Tuning a nanobody against a bacterial DUF1330 protein

The target is a bacterial DUF1330 domain-containing protein: MPAYWMARARINDPVEYKKYTDLVPDIIADHGGKVLARGGDYEIMEGPDHFHRFVVIEFPTLEAGVNCFKSDEYQKAAAHRRANGAGEVQTVVVESGDATV

The starting nanobody, numbered sequentially along its chain: QVQLVESGGGLVQAGGSLRLSCAASGFTFSDYDMAWFRRAPGKEREFVAAINWRGSRTYYADSVKGRFTISRDHAKNTVSLQMNSLRPEDTAVYYCAAIPREWGISVYEPSYMYWGQGTRVTVSA

Modelled complex:
């Protein structure tokens, strides 16, 4: 079943963060990821106006999305967004479908 | 070399108008969303307006909505801020800023990659 990598971020250091975002598109593609939303307009409908970057990526399976995140190449890229606190992020990979039915 | 160079600042009486311009060079202009921030004397730099890379969406701080208009010209690599109905509280140094389009527009100034040196706007009573 497809799965969704959903992330929200606040960028504190654009120089370090760009090193991360320059690497990530190829890594996502290599793991079968398809970007559904990135850099588009957004509205904060409720909650704090804290995060300002929103990304949704579809993976062929939950395992594919989790393996992408845990991969050496992704973790090396992510070190740039962690350096100096350059990016505050919350990331989840969630399986598609309605598991309540 | 990335450069953002603001112009068009000056002294104007309350109720008047100014047009600010920001010339961008050293990067692919269509890869960036653009914004204006301002810093009033004794205050933190605050968001004023932003425009996405296509020029199809604009964002404004509540304090300037209906008075200021942001626009961009990809043929000239410029971003402009038309400021109408100016008030003394609009007195500030105005800064042009650029953020990669894939990051999304932010009201949070630390997210912006490139900055101009600023142009001063003084609105007299």

All structures and binding outcomes here are computed predictions, not measurements.

1. The first step is P110->L/S111->Q, in the binder's CDR3 loop. P110 rests against target N12, while S111 hydrogen-bonds to target H52 and the I11 backbone. This binder is predicted to bind far more weakly than the starting design, which remains the baseline. L110 only grazes the target, Q111 loses the bond to I11, and other contacts rearrange, perhaps because glutamine needs more room than serine.

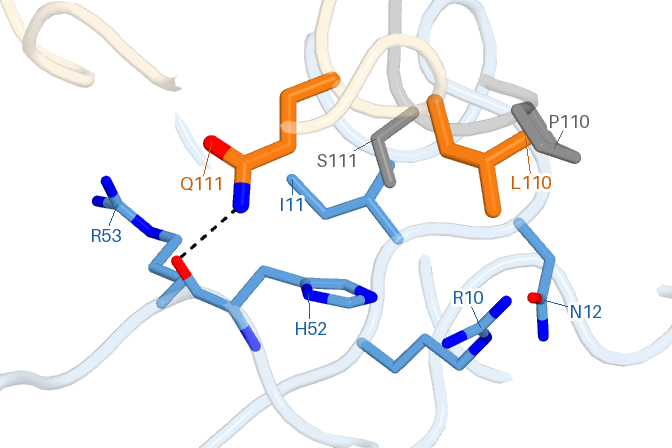
P110->L/S111->Q near target I11, N12 and H52, with old side chains in gray, new ones in orange and target residues in blue. Here and below, any dashes link polar atoms that lie close in one sampled model; the description keeps to bonds found in a majority of the models.

2. In W103->V/S106->L/P110->V, the outgoing tryptophan lies across target I11, P14, Y17, K18 and T21, while S106 touches target H52 and P110 touches N12. The modelled interaction suffers badly, and no reliable binding pose emerges. Valine may be too small for that broad patch, though the other substitutions could contribute.

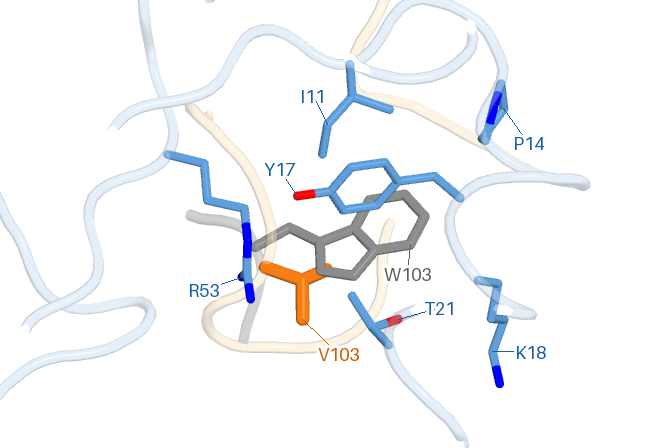
W103->V overlaid on the baseline pose, near target I11, P14, Y17, K18 and T21.

3. R57->N/W103->A/P110->L replaces the same tryptophan and proline, plus a CDR2 arginine that forms a salt bridge with target D41. The model suggests that this leaves affinity far lower than before. The binder's placement is uncertain, plausibly because a charge pair and a large aromatic surface disappear together.

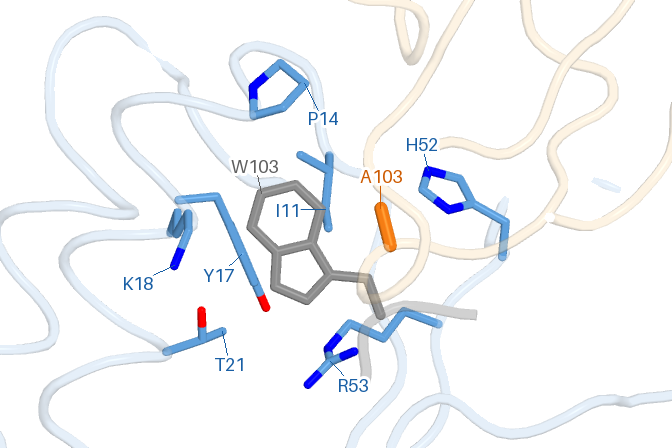
W103->A beside target I11, P14, Y17, K18 and T21.

4. R57->Y/S106->H changes the arginine paired with target D41 and the serine against target H52. Predicted binding is much weaker than the baseline's, with no dependable pose. Tyrosine cannot form a salt bridge and histidine may crowd H52, so either could be responsible.

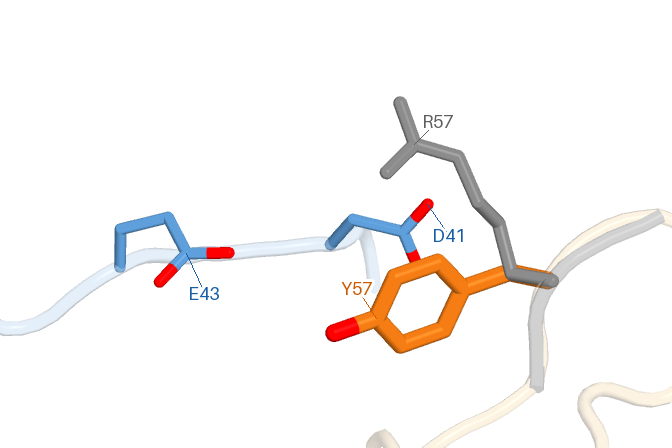
R57->Y overlaid on the baseline pose, near target D41 and E43.

5. S106->L/Y108->W alters neighbours of target H52. Y108 also lies against target R10 and hydrogen-bonds to R10 and N12. The computed interaction suffers heavily, and the pose is unresolved. Both side chains grow and lose a hydroxyl, which may suit this polar surface poorly.

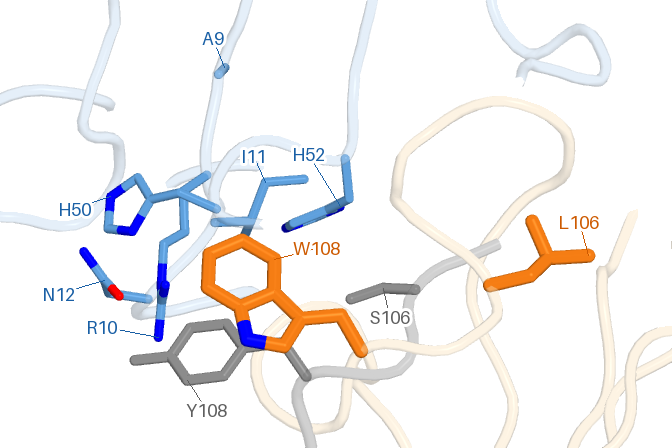
S106->L/Y108->W overlaid on the baseline pose, near target R10, N12 and H52.

6. E102->Q changes a CDR3 residue whose backbone hydrogen-bonds to target R53. The model puts affinity far lower than before and finds no convincing pose. Glutamine has the same backbone, so that contact does not explain the drop. The negative charge may matter, either near R53 or in shaping the loop.

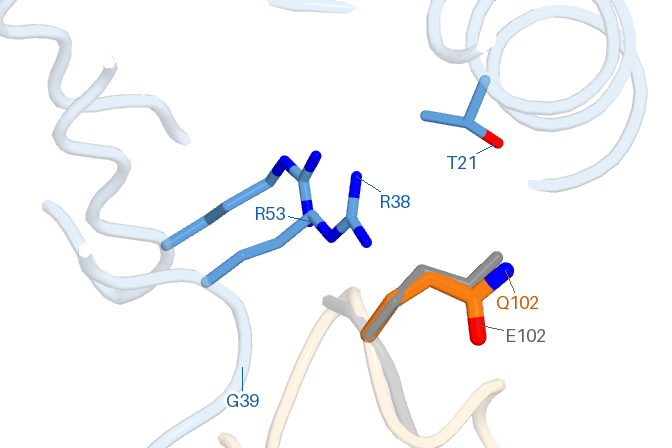
E102->Q overlaid on the baseline pose, near target R38, G39 and R53.

7. R57->W/S111->Q replaces the partner of target D41 and the serine bonded to target I11 and H52. This binder is expected to bind much more weakly than the baseline. Its contacts cannot be trusted, but lost charge and added bulk are both plausible causes.

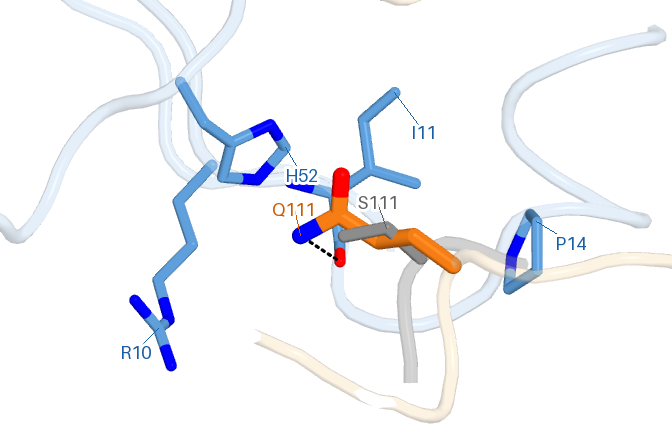
S111->Q beside target R10, I11, P14 and H52.

8. S111->R changes only the serine that links target I11 and H52. The predicted interaction suffers severely, leaving no settled pose. Together with the glutamine variants, this suggests a tight site where a short hydroxyl group fits better than a long side chain.

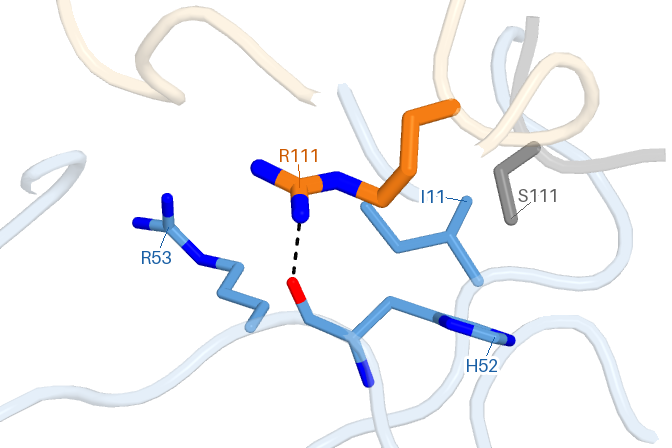
S111->R beside target I11, H52 and R53.

9. Next comes I105->V/V107->Y/P110->L. In the baseline's CDR3, I105 brushes target Y42 and H52, V107 has no lasting contact, and P110 meets target N12. Modelled affinity ends up far lower than before. With no reliable pose, the contacts offer no explanation.

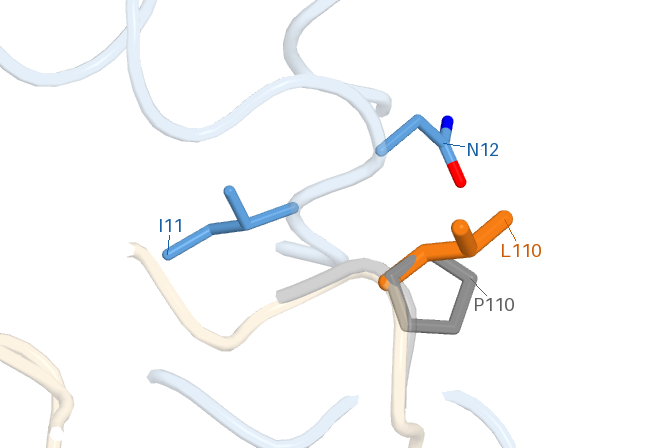
P110->L overlaid on the baseline pose, near target I11 and N12.

10. V107->R/P110->L again replaces the unengaged valine and the proline against target N12. This binder is predicted to bind more strongly and becomes the baseline. R107 forms a salt bridge with target D49, while L110 keeps the N12 contact, although binder Y108 loses its hydrogen bond there. In CDR2, R57 moves its salt bridge from target D41 to E43, N52 bonds to D41, and Y59 switches to the target's Y42 backbone. The new charge pair is a plausible cause, but neither substitution is tested alone.

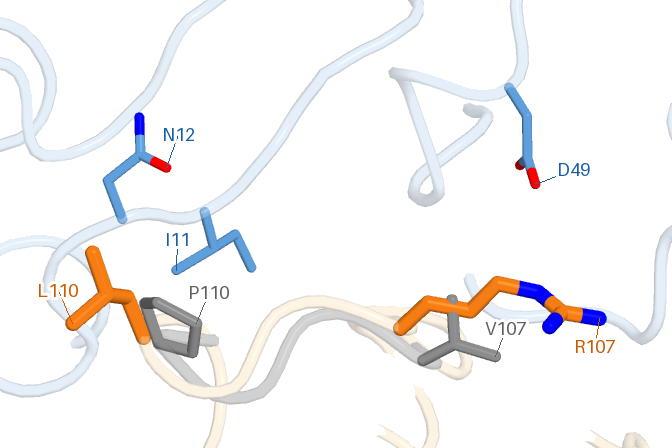
V107->R/P110->L beside target I11, N12 and D49.

11. R57->Y/E102->L/Y112->D replaces the arginine now paired with target E43, the glutamate whose backbone bonds to target G39 and R53, and a tyrosine skimming target P14. The modelled interaction suffers greatly, and the pose is uncertain. Each substitution alters charge, and the result echoes earlier losses involving binder positions 57 and 102.

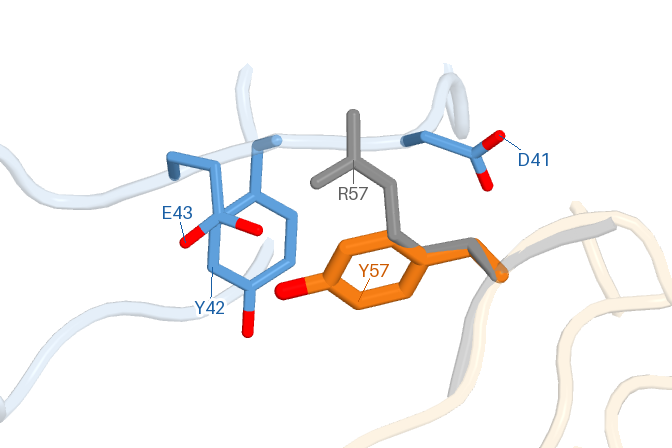
R57->Y overlaid on the baseline pose, near target D41, Y42 and E43.

12. W103->K changes just the tryptophan that covers target I11, P14, Y17, K18 and T21 and hydrogen-bonds to T21. The model suggests much lower affinity and cannot place the binder reliably. A flexible, charged lysine is probably a poor substitute for a flat ring on this largely nonpolar patch, especially beside positive K18.

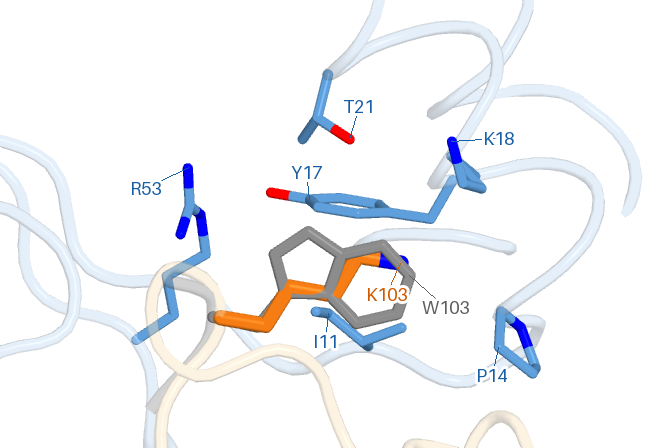
W103->K overlaid on the baseline pose, near target I11, P14, Y17, K18 and T21.

13. P100->D/W103->F/M113->L replaces that tryptophan, a CDR3 proline without a steady partner, and a methionine against target P14 and K18. Predicted binding is stronger than the baseline's, and all three substitutions carry forward. F103 keeps the tryptophan's contacts except those with target T21, L113 rests on P14, and D100 just reaches K18. A smaller ring seems sufficient, and aspartate may complement the lysine's charge, but their separate contributions are unknown.

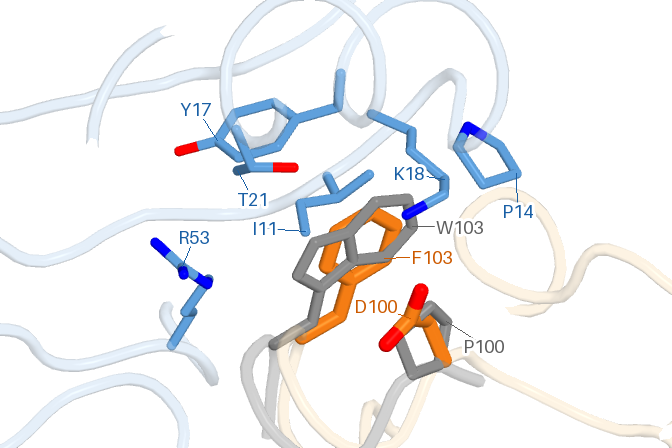
P100->D/W103->F beside target I11, P14, Y17, K18 and T21.

14. I105->V/R107->Y changes an isoleucine whose backbone bonds to target Y42 and the arginine paired with target D49. The predicted interaction suffers, so the baseline stays. V105 keeps the backbone bond, Y107 merely leans on D49, and binder Y108 loses contact with target H50. The missing salt bridge is a likely reason, although the valine may contribute.

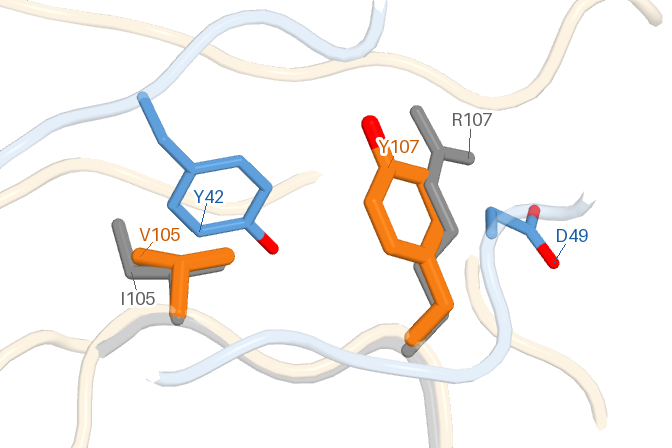
I105->V/R107->Y beside target Y42 and D49.

15. S56->N alters a CDR2 serine in glancing contact with target D41. The model leaves affinity about where it was, and the baseline keeps its serine. Asparagine touches D41 just as lightly, suggesting that neither small polar residue contributes much here.

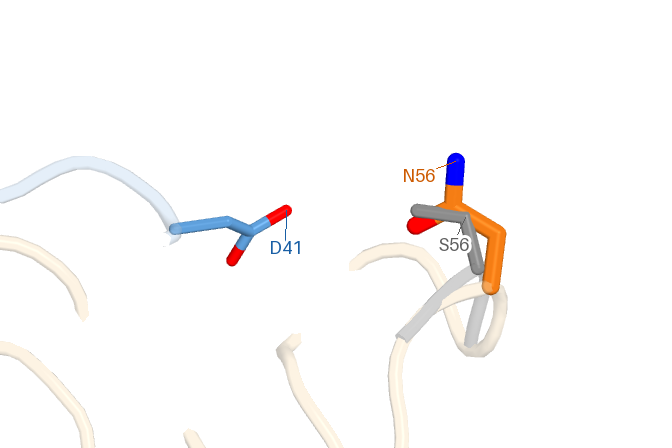
S56->N beside target D41.

16. F103->G/G104->S/Y112->G replaces the ring on target I11, P14, Y17 and K18, a glycine whose backbone bonds to target H52, and the tyrosine grazing P14. This binder is predicted to bind far more weakly than the baseline, with no trustworthy pose. Trading rings for glycines probably removes packing and loosens the loop, while serine may hinder a backbone shape that glycine allows.

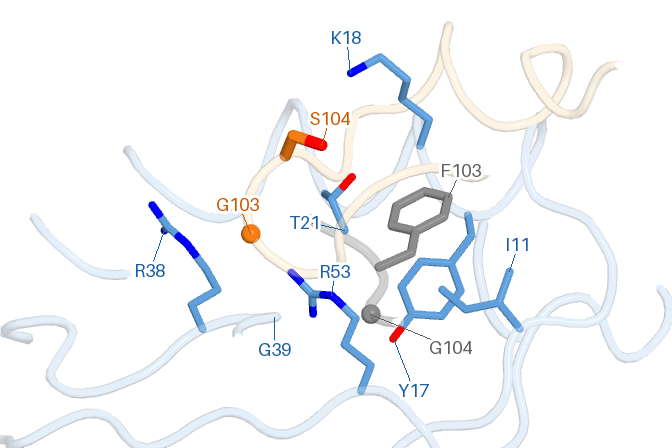
F103->G/G104->S overlaid on the baseline pose, near target I11, Y17, K18 and G39.

17. D33->N neutralizes a CDR1 aspartate that has no consistent target contact. The computed interaction benefits, and the substitution is kept. N33 has no steady contact either, but binder F103 now reaches target T21, and binder G104 shifts its backbone bond from target H52 to G39. The effect looks indirect, perhaps through a change in how CDR3 settles.

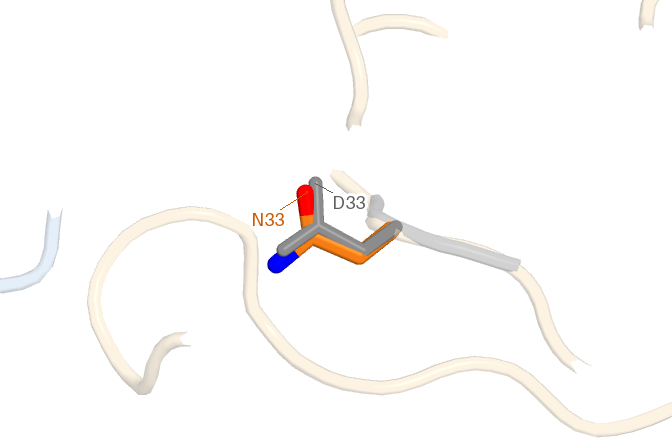
D33->N, with no target residue close enough to be drawn.

The best design overall carries D33->N/P100->D/W103->F/V107->R/P110->L/M113->L. It has a confidently modelled interface and is predicted to bind far better than the start.

Its sequence is: QVQLVESGGGLVQAGGSLRLSCAASGFTFSDYNMAWFRRAPGKEREFVAAINWRGSRTYYADSVKGRFTISRDHAKNTVSLQMNSLRPEDTAVYYCAAIDREFGISRYELSYLYWGQGTRVTVSA

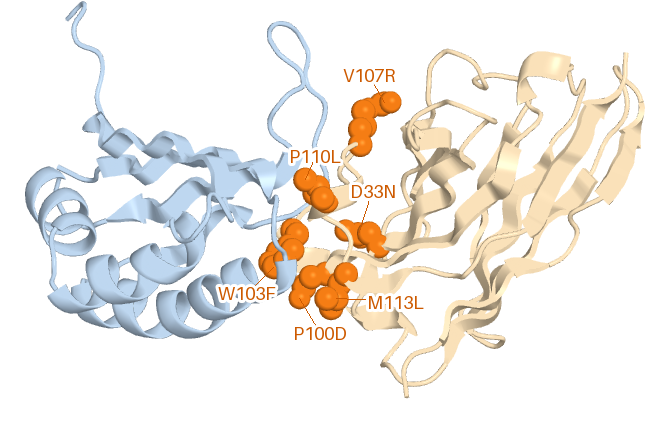
The final complex, with the target in pale blue, the binder in pale orange and side chains that differ from the start as orange spheres.

The predictions favor an interface carried mainly by CDR3, with an aromatic ring at binder position 103 covering target I11, P14, Y17, K18 and T21. Tryptophan and phenylalanine both serve. They also favor a small serine at binder position 111, bonding to target I11 and H52, and glutamate at binder position 102. Around these, binder S106, Y108, L110 and L113 rest against target H52, R10, N12 and P14 respectively, while the backbones of binder G104 and I105 bond to target G39 and Y42.

Elsewhere, the favored designs complement the target's charges. In the final model, binder R57 pairs with target E43, binder D100 pairs with target K18, and binder N52 hydrogen-bonds to target D41. Arginine at binder position 107 also accompanies a predicted gain, although its salt bridge to target D49 does not persist in the final model. Away from the interface, asparagine is preferred to aspartate at binder position 33.

The clearest things to avoid in the binder are lysine at 103, arginine at 111 and glutamine at 102, each of which sharply lowers predicted binding on its own. Small residues at 103, bulkier ones at 106 or 108, and replacements for R57 also look unfavorable, though that evidence comes only from combined substitutions.